# Swapping residues in a minibinder against a helix-turn-helix protein

The target is a DNA binding HTH domain-containing protein from Gammaproteobacteria.

Target sequence: MNQRLRSAAGHASGSAGDQASVLRSLDEVAAVHIQQVLDHTQGHKGQACEILGISRPALDRKIEKYQLRVMKR

Starting binder: MEEEKSSSKREELKQIIEIVLKALSEDPERIDPDDLKILIQIIIDAVKEAGGDGSIIEALQKLFDEVGDLGGDEKEPAIKKLKEILEELLKS

Backbone model:
Amino acid sequence: MNQRLRSAAGHASGSAGDQASVLRSLDEVAAVHIQQVLDHTQGHKGQACEILGISRPALDRKIEKYQLRVMKR
Amino acid sequence: MEEEKSSSKREELKQIIEIVLKALSEDPERIDPDDLKILIQIIIDAVKEAGGDGSIIEALQKLFDEVGDLGGDEKEPAIKKLKEILEELLKS
């Protein structure tokens, strides 16, 4: 009868439990917006950069950070 | 049941404003100019969806352009202006 926190031991902080309500909310709002722009341009990153007003390297970094879907072909 | 979308879009605008204001107050040094541009665009879209005033949208668009022109050294004034605009929106 060893019911220790064996499932929670791997990730007790859950990355989401602390100040995450602010940072996650900001990340969620940003991720949704960038995803909508990527969907609108049908995955055309160049057009998405123009709409967002950011550089291509910045867009690529945010796509990776938020694991966004690029509608690709 | 209620005023349909107008109340819902207003609620979403307020939630977005509060999220952005909190981030600008708590961690302004972590918000780079690209992030600031994205946040301004999000606010513009939310104001448009809530039926907001065109003069506020114009002020936000001007601020968006200024962030791109000034580079990183002047983001502090842009953050201050953005906070002032958002605080006005919350009052209405």

All structures and binding effects described here are computer predictions, not measurements.

## I19S/K37S/I38F/Q41F

With I19S/K37S/I38F/Q41F in place, predicted binding is far weaker than for the starting design. Originally, binder Ile19 rests on target Ser25 and Leu26, binder Ile38 meets target Ile54 and Lys62, and binder Gln41 hydrogen-bonds to target His33. The variant has no reliable bound structure, so lost hydrophobic contact and crowding by the new rings are only possible causes.

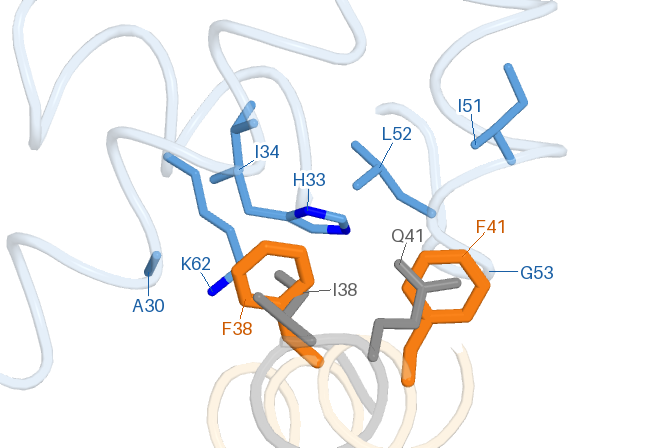
I38F/Q41F near target His33, Leu52 and Lys62, with old side chains gray, new ones orange and target residues blue. In every panel, a dashed line is a polar contact in that particular model; the text counts only contacts that most of the models share.

## I19G/K22R/A23R/K37V

For predicted binding, I19G/K22R/A23R/K37V is highly detrimental, so the starting design remains the current lead. The replaced residues on the binder's first helix covered target Val22, Ser25 and Leu26. No dependable complex emerges, perhaps because glycine loosens that helix and arginine suits the greasy patch poorly.

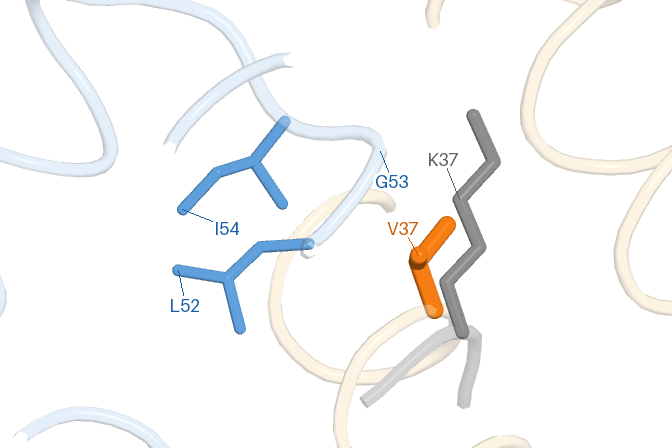
K37V beside target Leu52, Gly53 and Ile54.

## A23G/D34L/K37L/I42Y

Introduced into the binder, A23G/D34L/K37L/I42Y lowers the computed affinity. Binder Leu37 lies against target Ile54 but cannot replace lysine's hydrogen bond to the target's Gly53 backbone. Binder Tyr42 keeps contact with target Val29 and His33, yet the whole binder shifts, possibly to accommodate the ring, and its Ile19 leaves target Leu26.

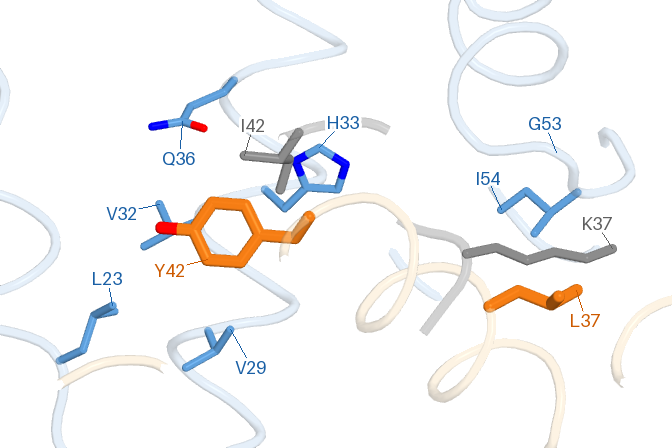
I42Y/K37L with target Val29, His33, Gly53 and Ile54.

## A23F/L39K/F64A

Next to the current lead, the A23F/L39K/F64A design is predicted to bind much worse. Binder Ala23 and Leu39 both sat against target Leu26, while binder Phe64 only grazed the target. The variant cannot be placed with confidence, and burying a charge beside a leucine is one plausible reason.

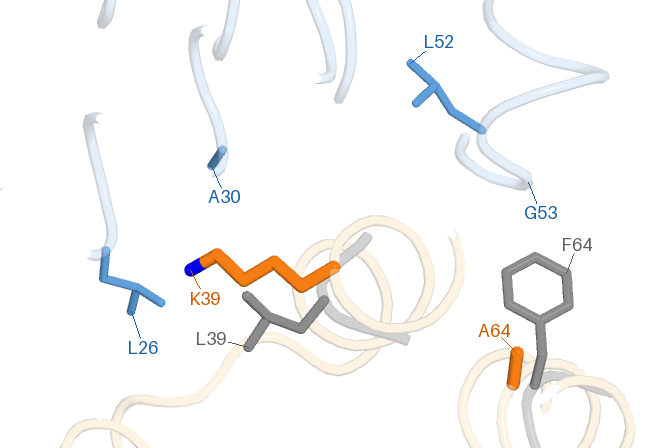
L39K/F64A overlaid on the earlier pose, near target Leu26, Ala30 and Leu52.

## V20H/E26D/D35N/Q41F

Against the target, V20H/E26D/D35N/Q41F performs far worse than the current lead in the predictions. Asparagine lacks the charge behind binder Asp35's salt bridge to target Lys62. Phenylalanine cannot reproduce binder Gln41's hydrogen bonds to target His33 and the Ile51 backbone. Either loss could explain why no convincing complex forms.

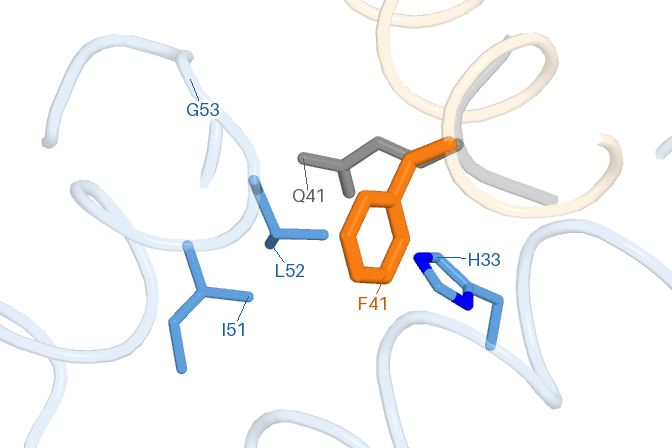
Q41F overlaid on the earlier pose, beside target His33, Ile51 and Leu52.

## K22R/K37A/D45S

The expected consequence of K22R/K37A/D45S is weakened binding. Binder Arg22 loses lysine's contact with target Val22, binder Ala37 gives up the hydrogen bond to target Gly53, and binder Ser45 no longer brushes target His33. Several small losses may be adding up.

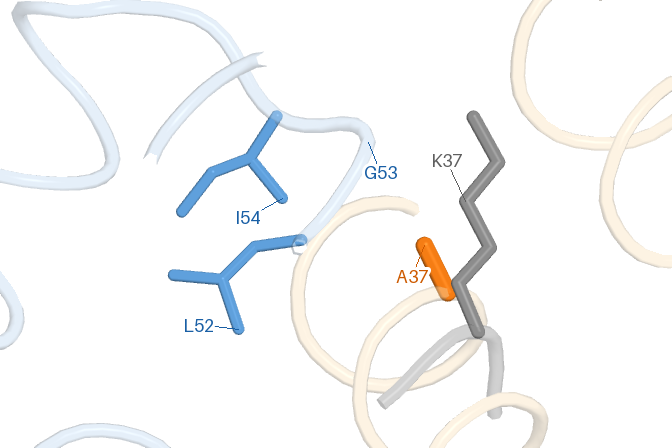
K37A next to target Leu52, Gly53 and Ile54.

## I19M/D34E/L39I

With I19M/D34E/L39I in place, modelled binding is about the same, and the current lead stays. Binder Met19 and Ile39 both keep target Leu26 covered, and binder Glu34 forms a salt bridge with target Arg61, while binder Lys22 leaves target Val22. These sites seem to accept swaps that preserve their chemistry.

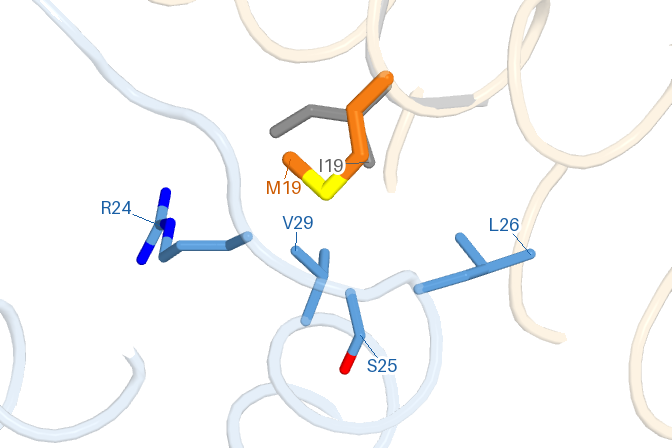
I19M near target Arg24, Leu26 and Val29, with the old binder overlaid on the new pose.

## D34M/I38Q/I42T

For computed binding, D34M/I38Q/I42T is severely detrimental. Binder Ile38 lay against target Ile54 and Lys62, and binder Ile42 against target Val29 and His33. Making both polar probably erodes the hydrophobic face of the binder's second helix, though the resulting structure is too uncertain to show it.

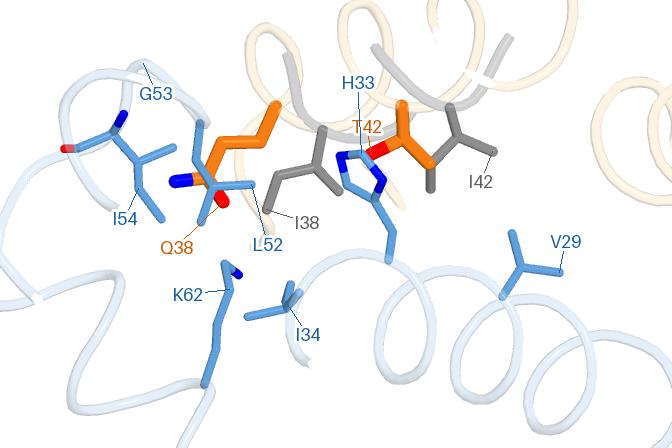
I42T/I38Q overlaid on the earlier pose, with target Val29, His33 and Ile54.

## K22R/K37F/L39Y/Q41K

Introducing K22R/K37F/L39Y/Q41K compromises the predicted affinity. Binder Phe37 rests on target Gly53 and Ile54, and binder Tyr39 on target Leu26. However, the hydrogen bonds from binder positions 37 and 41 disappear, with Lys41 only skimming target His33 and Ile51. The binder shifts, and aromatic contact apparently fails to compensate.

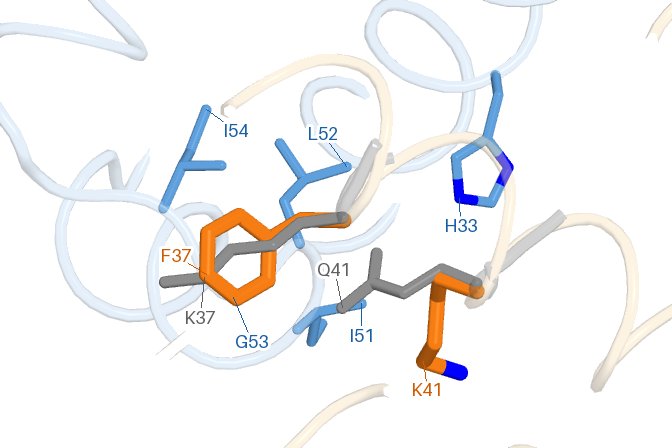
Q41K/K37F near target His33, Ile51 and Ile54, with the old binder overlaid on the new pose.

## D34I/Q41Y/I42T

Compared with the current lead, D34I/Q41Y/I42T is expected to bind far worse. Binder Gln41 and Ile42 both engaged target His33, while binder Asp34 touched target Ile54 and Ala58. No trustworthy arrangement emerges, and tyrosine may simply be too bulky beside the histidine.

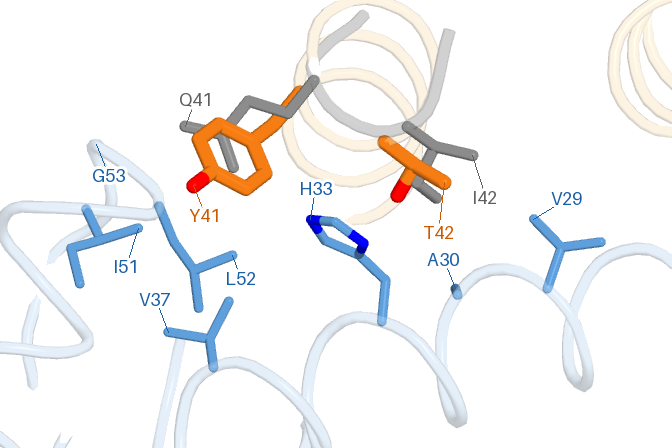
Q41Y/I42T around target Val29, His33 and Ile51.

## I42A/F64H/A78L

In the predictions, I42A/F64H/A78L performs far better than the current lead and takes its place. Binder Ala42 still touches target His33 but releases target Val29, which binder Leu39 now reaches. On the binder's third helix, His64 hydrogen-bonds to the backbone of target Leu52, where phenylalanine made only glancing contact. Binder Leu78 makes no lasting contact.

Elsewhere, binder Ile38 gains target Ala30 and binder Asp45 hydrogen-bonds to target His33, although binder Gln41 loses its bond to target Ile51. The small alanine may let the helices settle closer, but its contribution cannot be separated from the other swaps.

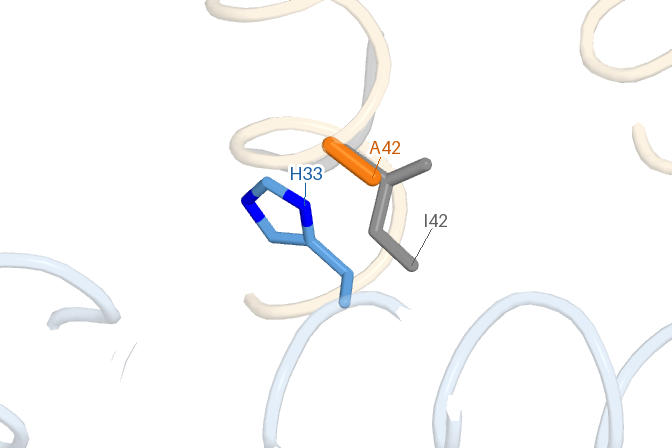
I42A beside target His33, with the old binder overlaid on the new pose.

## M1I/E12A/D34I/I38G

The predicted consequence of M1I/E12A/D34I/I38G is greatly weakened binding. In the current lead, binder Ile38 nestles among target Ala30, Ile34, Leu52, Ile54 and Lys62, and binder Asp34 pairs with target Arg61. The swaps would empty that pocket and remove the salt bridge, which may be why no clear binding mode survives.

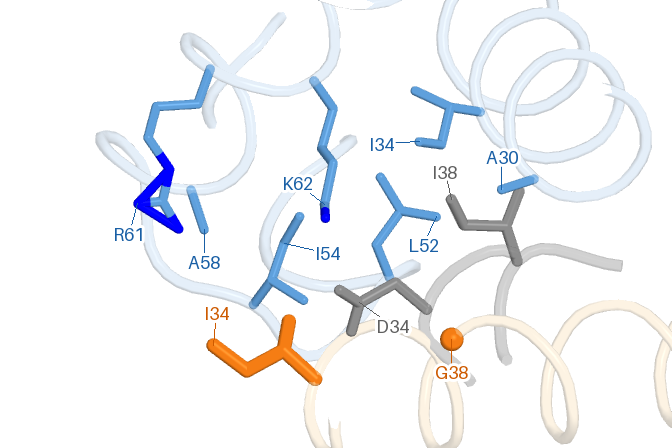
I38G/D34I among target Ala30, Ile34, Ile54 and Arg61.

## L39F/Q41S/D65R

With L39F/Q41S/D65R in place, predicted binding is stronger, making this the current lead. Binder Phe39 retains target Leu26 and Ala30. Target His33 loses its hydrogen bond to binder Asp45 but now bonds to binder Ser41 and the Ala42 backbone. A short serine plausibly gives the histidine room to approach the helix. Binder Arg65 has no persistent target contact.

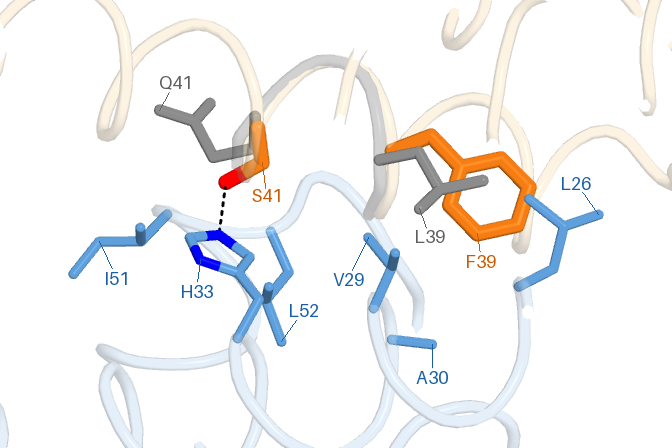
L39F/Q41S with target Leu26, Ala30, His33 and Leu52.

## I16V/D35S/I38K/F39V

For modelled binding, I16V/D35S/I38K/F39V is very damaging. It removes the salt bridge to target Lys62, shrinks the side chains facing target Leu23 and Leu26, and puts a charge where binder Ile38 filled a largely hydrophobic pocket. The binder's placement becomes uncertain, and any of these changes could contribute.

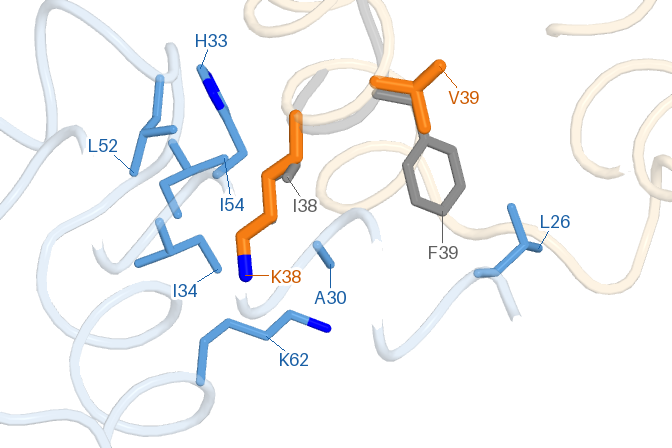
I38K/F39V overlaid on the earlier pose, near target Leu26, Ile54 and Lys62.

## I31G/S41R/A42Y

Introduced into the current lead, I31G/S41R/A42Y sharply reduces the computed affinity. Binder Tyr42 touches target His33, but the hydrogen bonds from binder positions 41 and 42 vanish, consistent with crowding. Binder Gly31 loses isoleucine's contact with target Leu26. Target Asp27 gains a salt bridge with binder Arg30, but also sits near the like charge of binder Asp35.

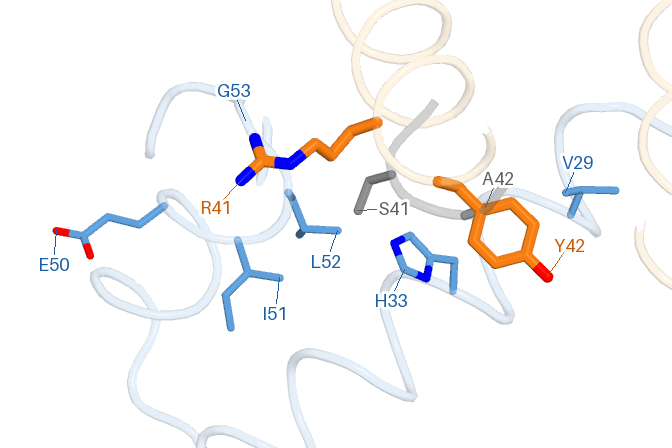
S41R/A42Y beside target His33, Glu50 and Ile51.

## E3M/A23G/D45T/K91A

Next to the current lead, E3M/A23G/D45T/K91A is predicted to bind better, and these swaps are carried forward. Binder Gly23 and Thr45 make lighter contact than their predecessors with target Leu26 and His33, respectively, and the other swaps lie outside the interface. Binder Ser41 gains a hydrogen bond to the target's Ile51 backbone, but the contacts otherwise leave the improvement unexplained.

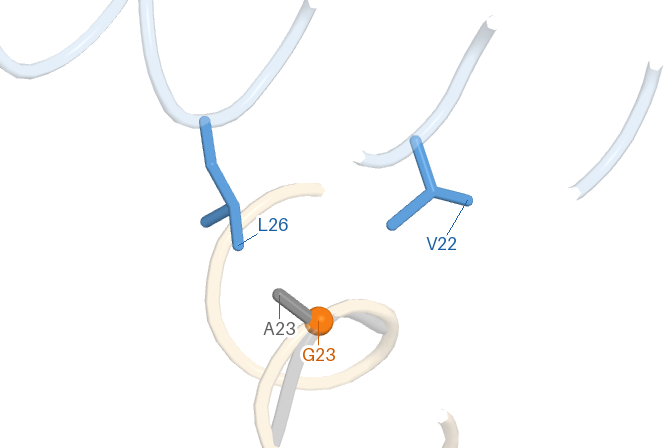
A23G near target Val22 and Leu26, with the old binder overlaid on the new pose.

## K37A/F39L/L78A

Against the target, K37A/F39L/L78A is predicted to perform on par with the current lead, and is not kept. Binder Ala37 loses the hydrogen bond to target Gly53, while binder Leu39 holds target Leu26 and adds Val29. That bond may be dispensable here, or its loss may be offset.

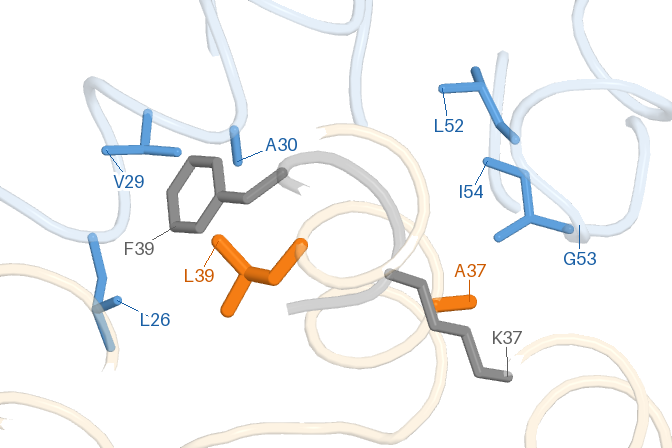
F39L/K37A with target Leu26, Val29, Gly53 and Ile54.

## E26K/D34S/F39Q

The computed consequence of E26K/D34S/F39Q is preserved binding, leaving the current lead unchanged. Binder Lys26 loses target Val22, while binder Ser34 still meets target Ile54. Binder Gln39 lies along target Leu26 and Val29 and hydrogen-bonds to that leucine's backbone. This may balance losses elsewhere, including the bond from binder Ser41 to target Ile51.

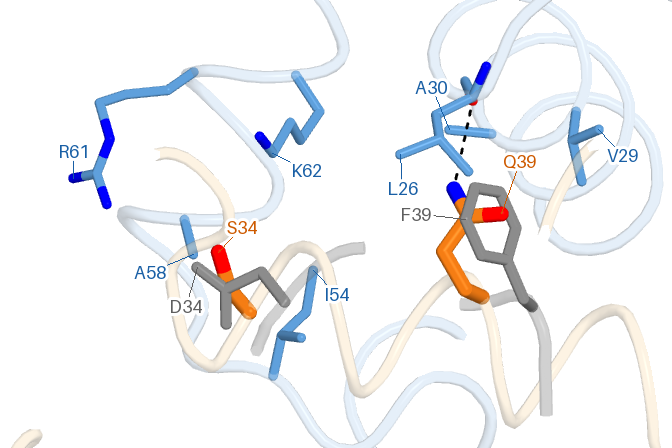
F39Q/D34S near target Leu26, Val29 and Ile54.

## K37L/S41T/A42V

With K37L/S41T/A42V in place, predicted binding is far weaker than for the current lead. Binder Thr41 keeps its hydrogen bond to target His33 but not to target Ile51. Binder Val42 reaches target Val29 but loses the backbone bond to the histidine, and binder Leu37 drops the bond to target Gly53. Even modest branching at binder positions 41 and 42 may obstruct a close fit.

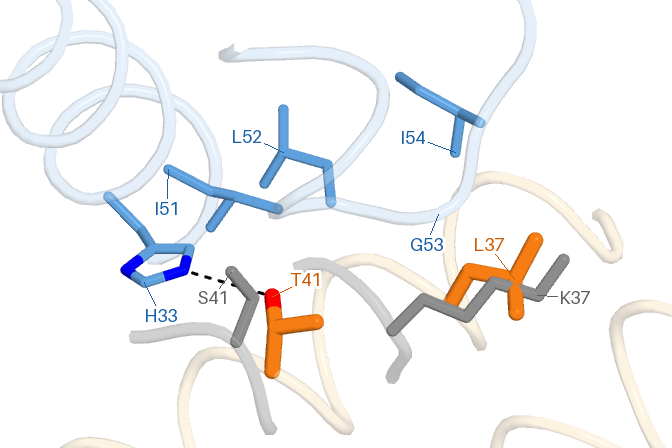
S41T/K37L beside target His33, Ile51, Gly53 and Ile54.

## The final design

The best design overall comes from the E3M/A23G/D45T/K91A step and also carries I42A/F64H/A78L and L39F/Q41S/D65R. It is predicted to bind far better than the starting design, with a confidently modelled interface.

Final binder: MEMEKSSSKREELKQIIEIVLKGLSEDPERIDPDDLKIFISAIITAVKEAGGDGSIIEALQKLHREVGDLGGDEKEPLIKKLKEILEELLAS

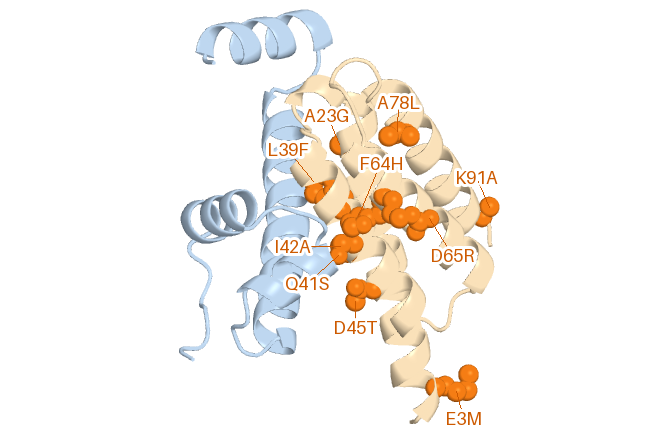
The final complex, with the target pale blue, the binder pale orange and side chains that differ from the start as orange spheres.

## What this target wants from a binder

Because the swaps came in groups, preferences at single positions are inferences. The predictions favor an interface built on the binder's second helix, with Ile38 filling the pocket around target Ala30, Ile34 and Ile54, and binder Asp35 pairing with target Lys62. They also favor small residues facing target His33, namely binder Ser41 and Ala42, and a hydrogen-bond partner such as binder His64 for the target's Leu52 backbone.

Around target Leu26 there is more freedom. Binder position 19 accepts isoleucine or methionine, and position 39 accepts leucine, isoleucine, phenylalanine or even glutamine. Near target Ile54, binder position 34 tolerates aspartate, glutamate or serine, and binder Lys37 offers a hydrogen bond that seems optional.

The predictions argue against replacing binder Ile38, neutralizing binder Asp35, or putting bulky or branched side chains at binder positions 41 and 42.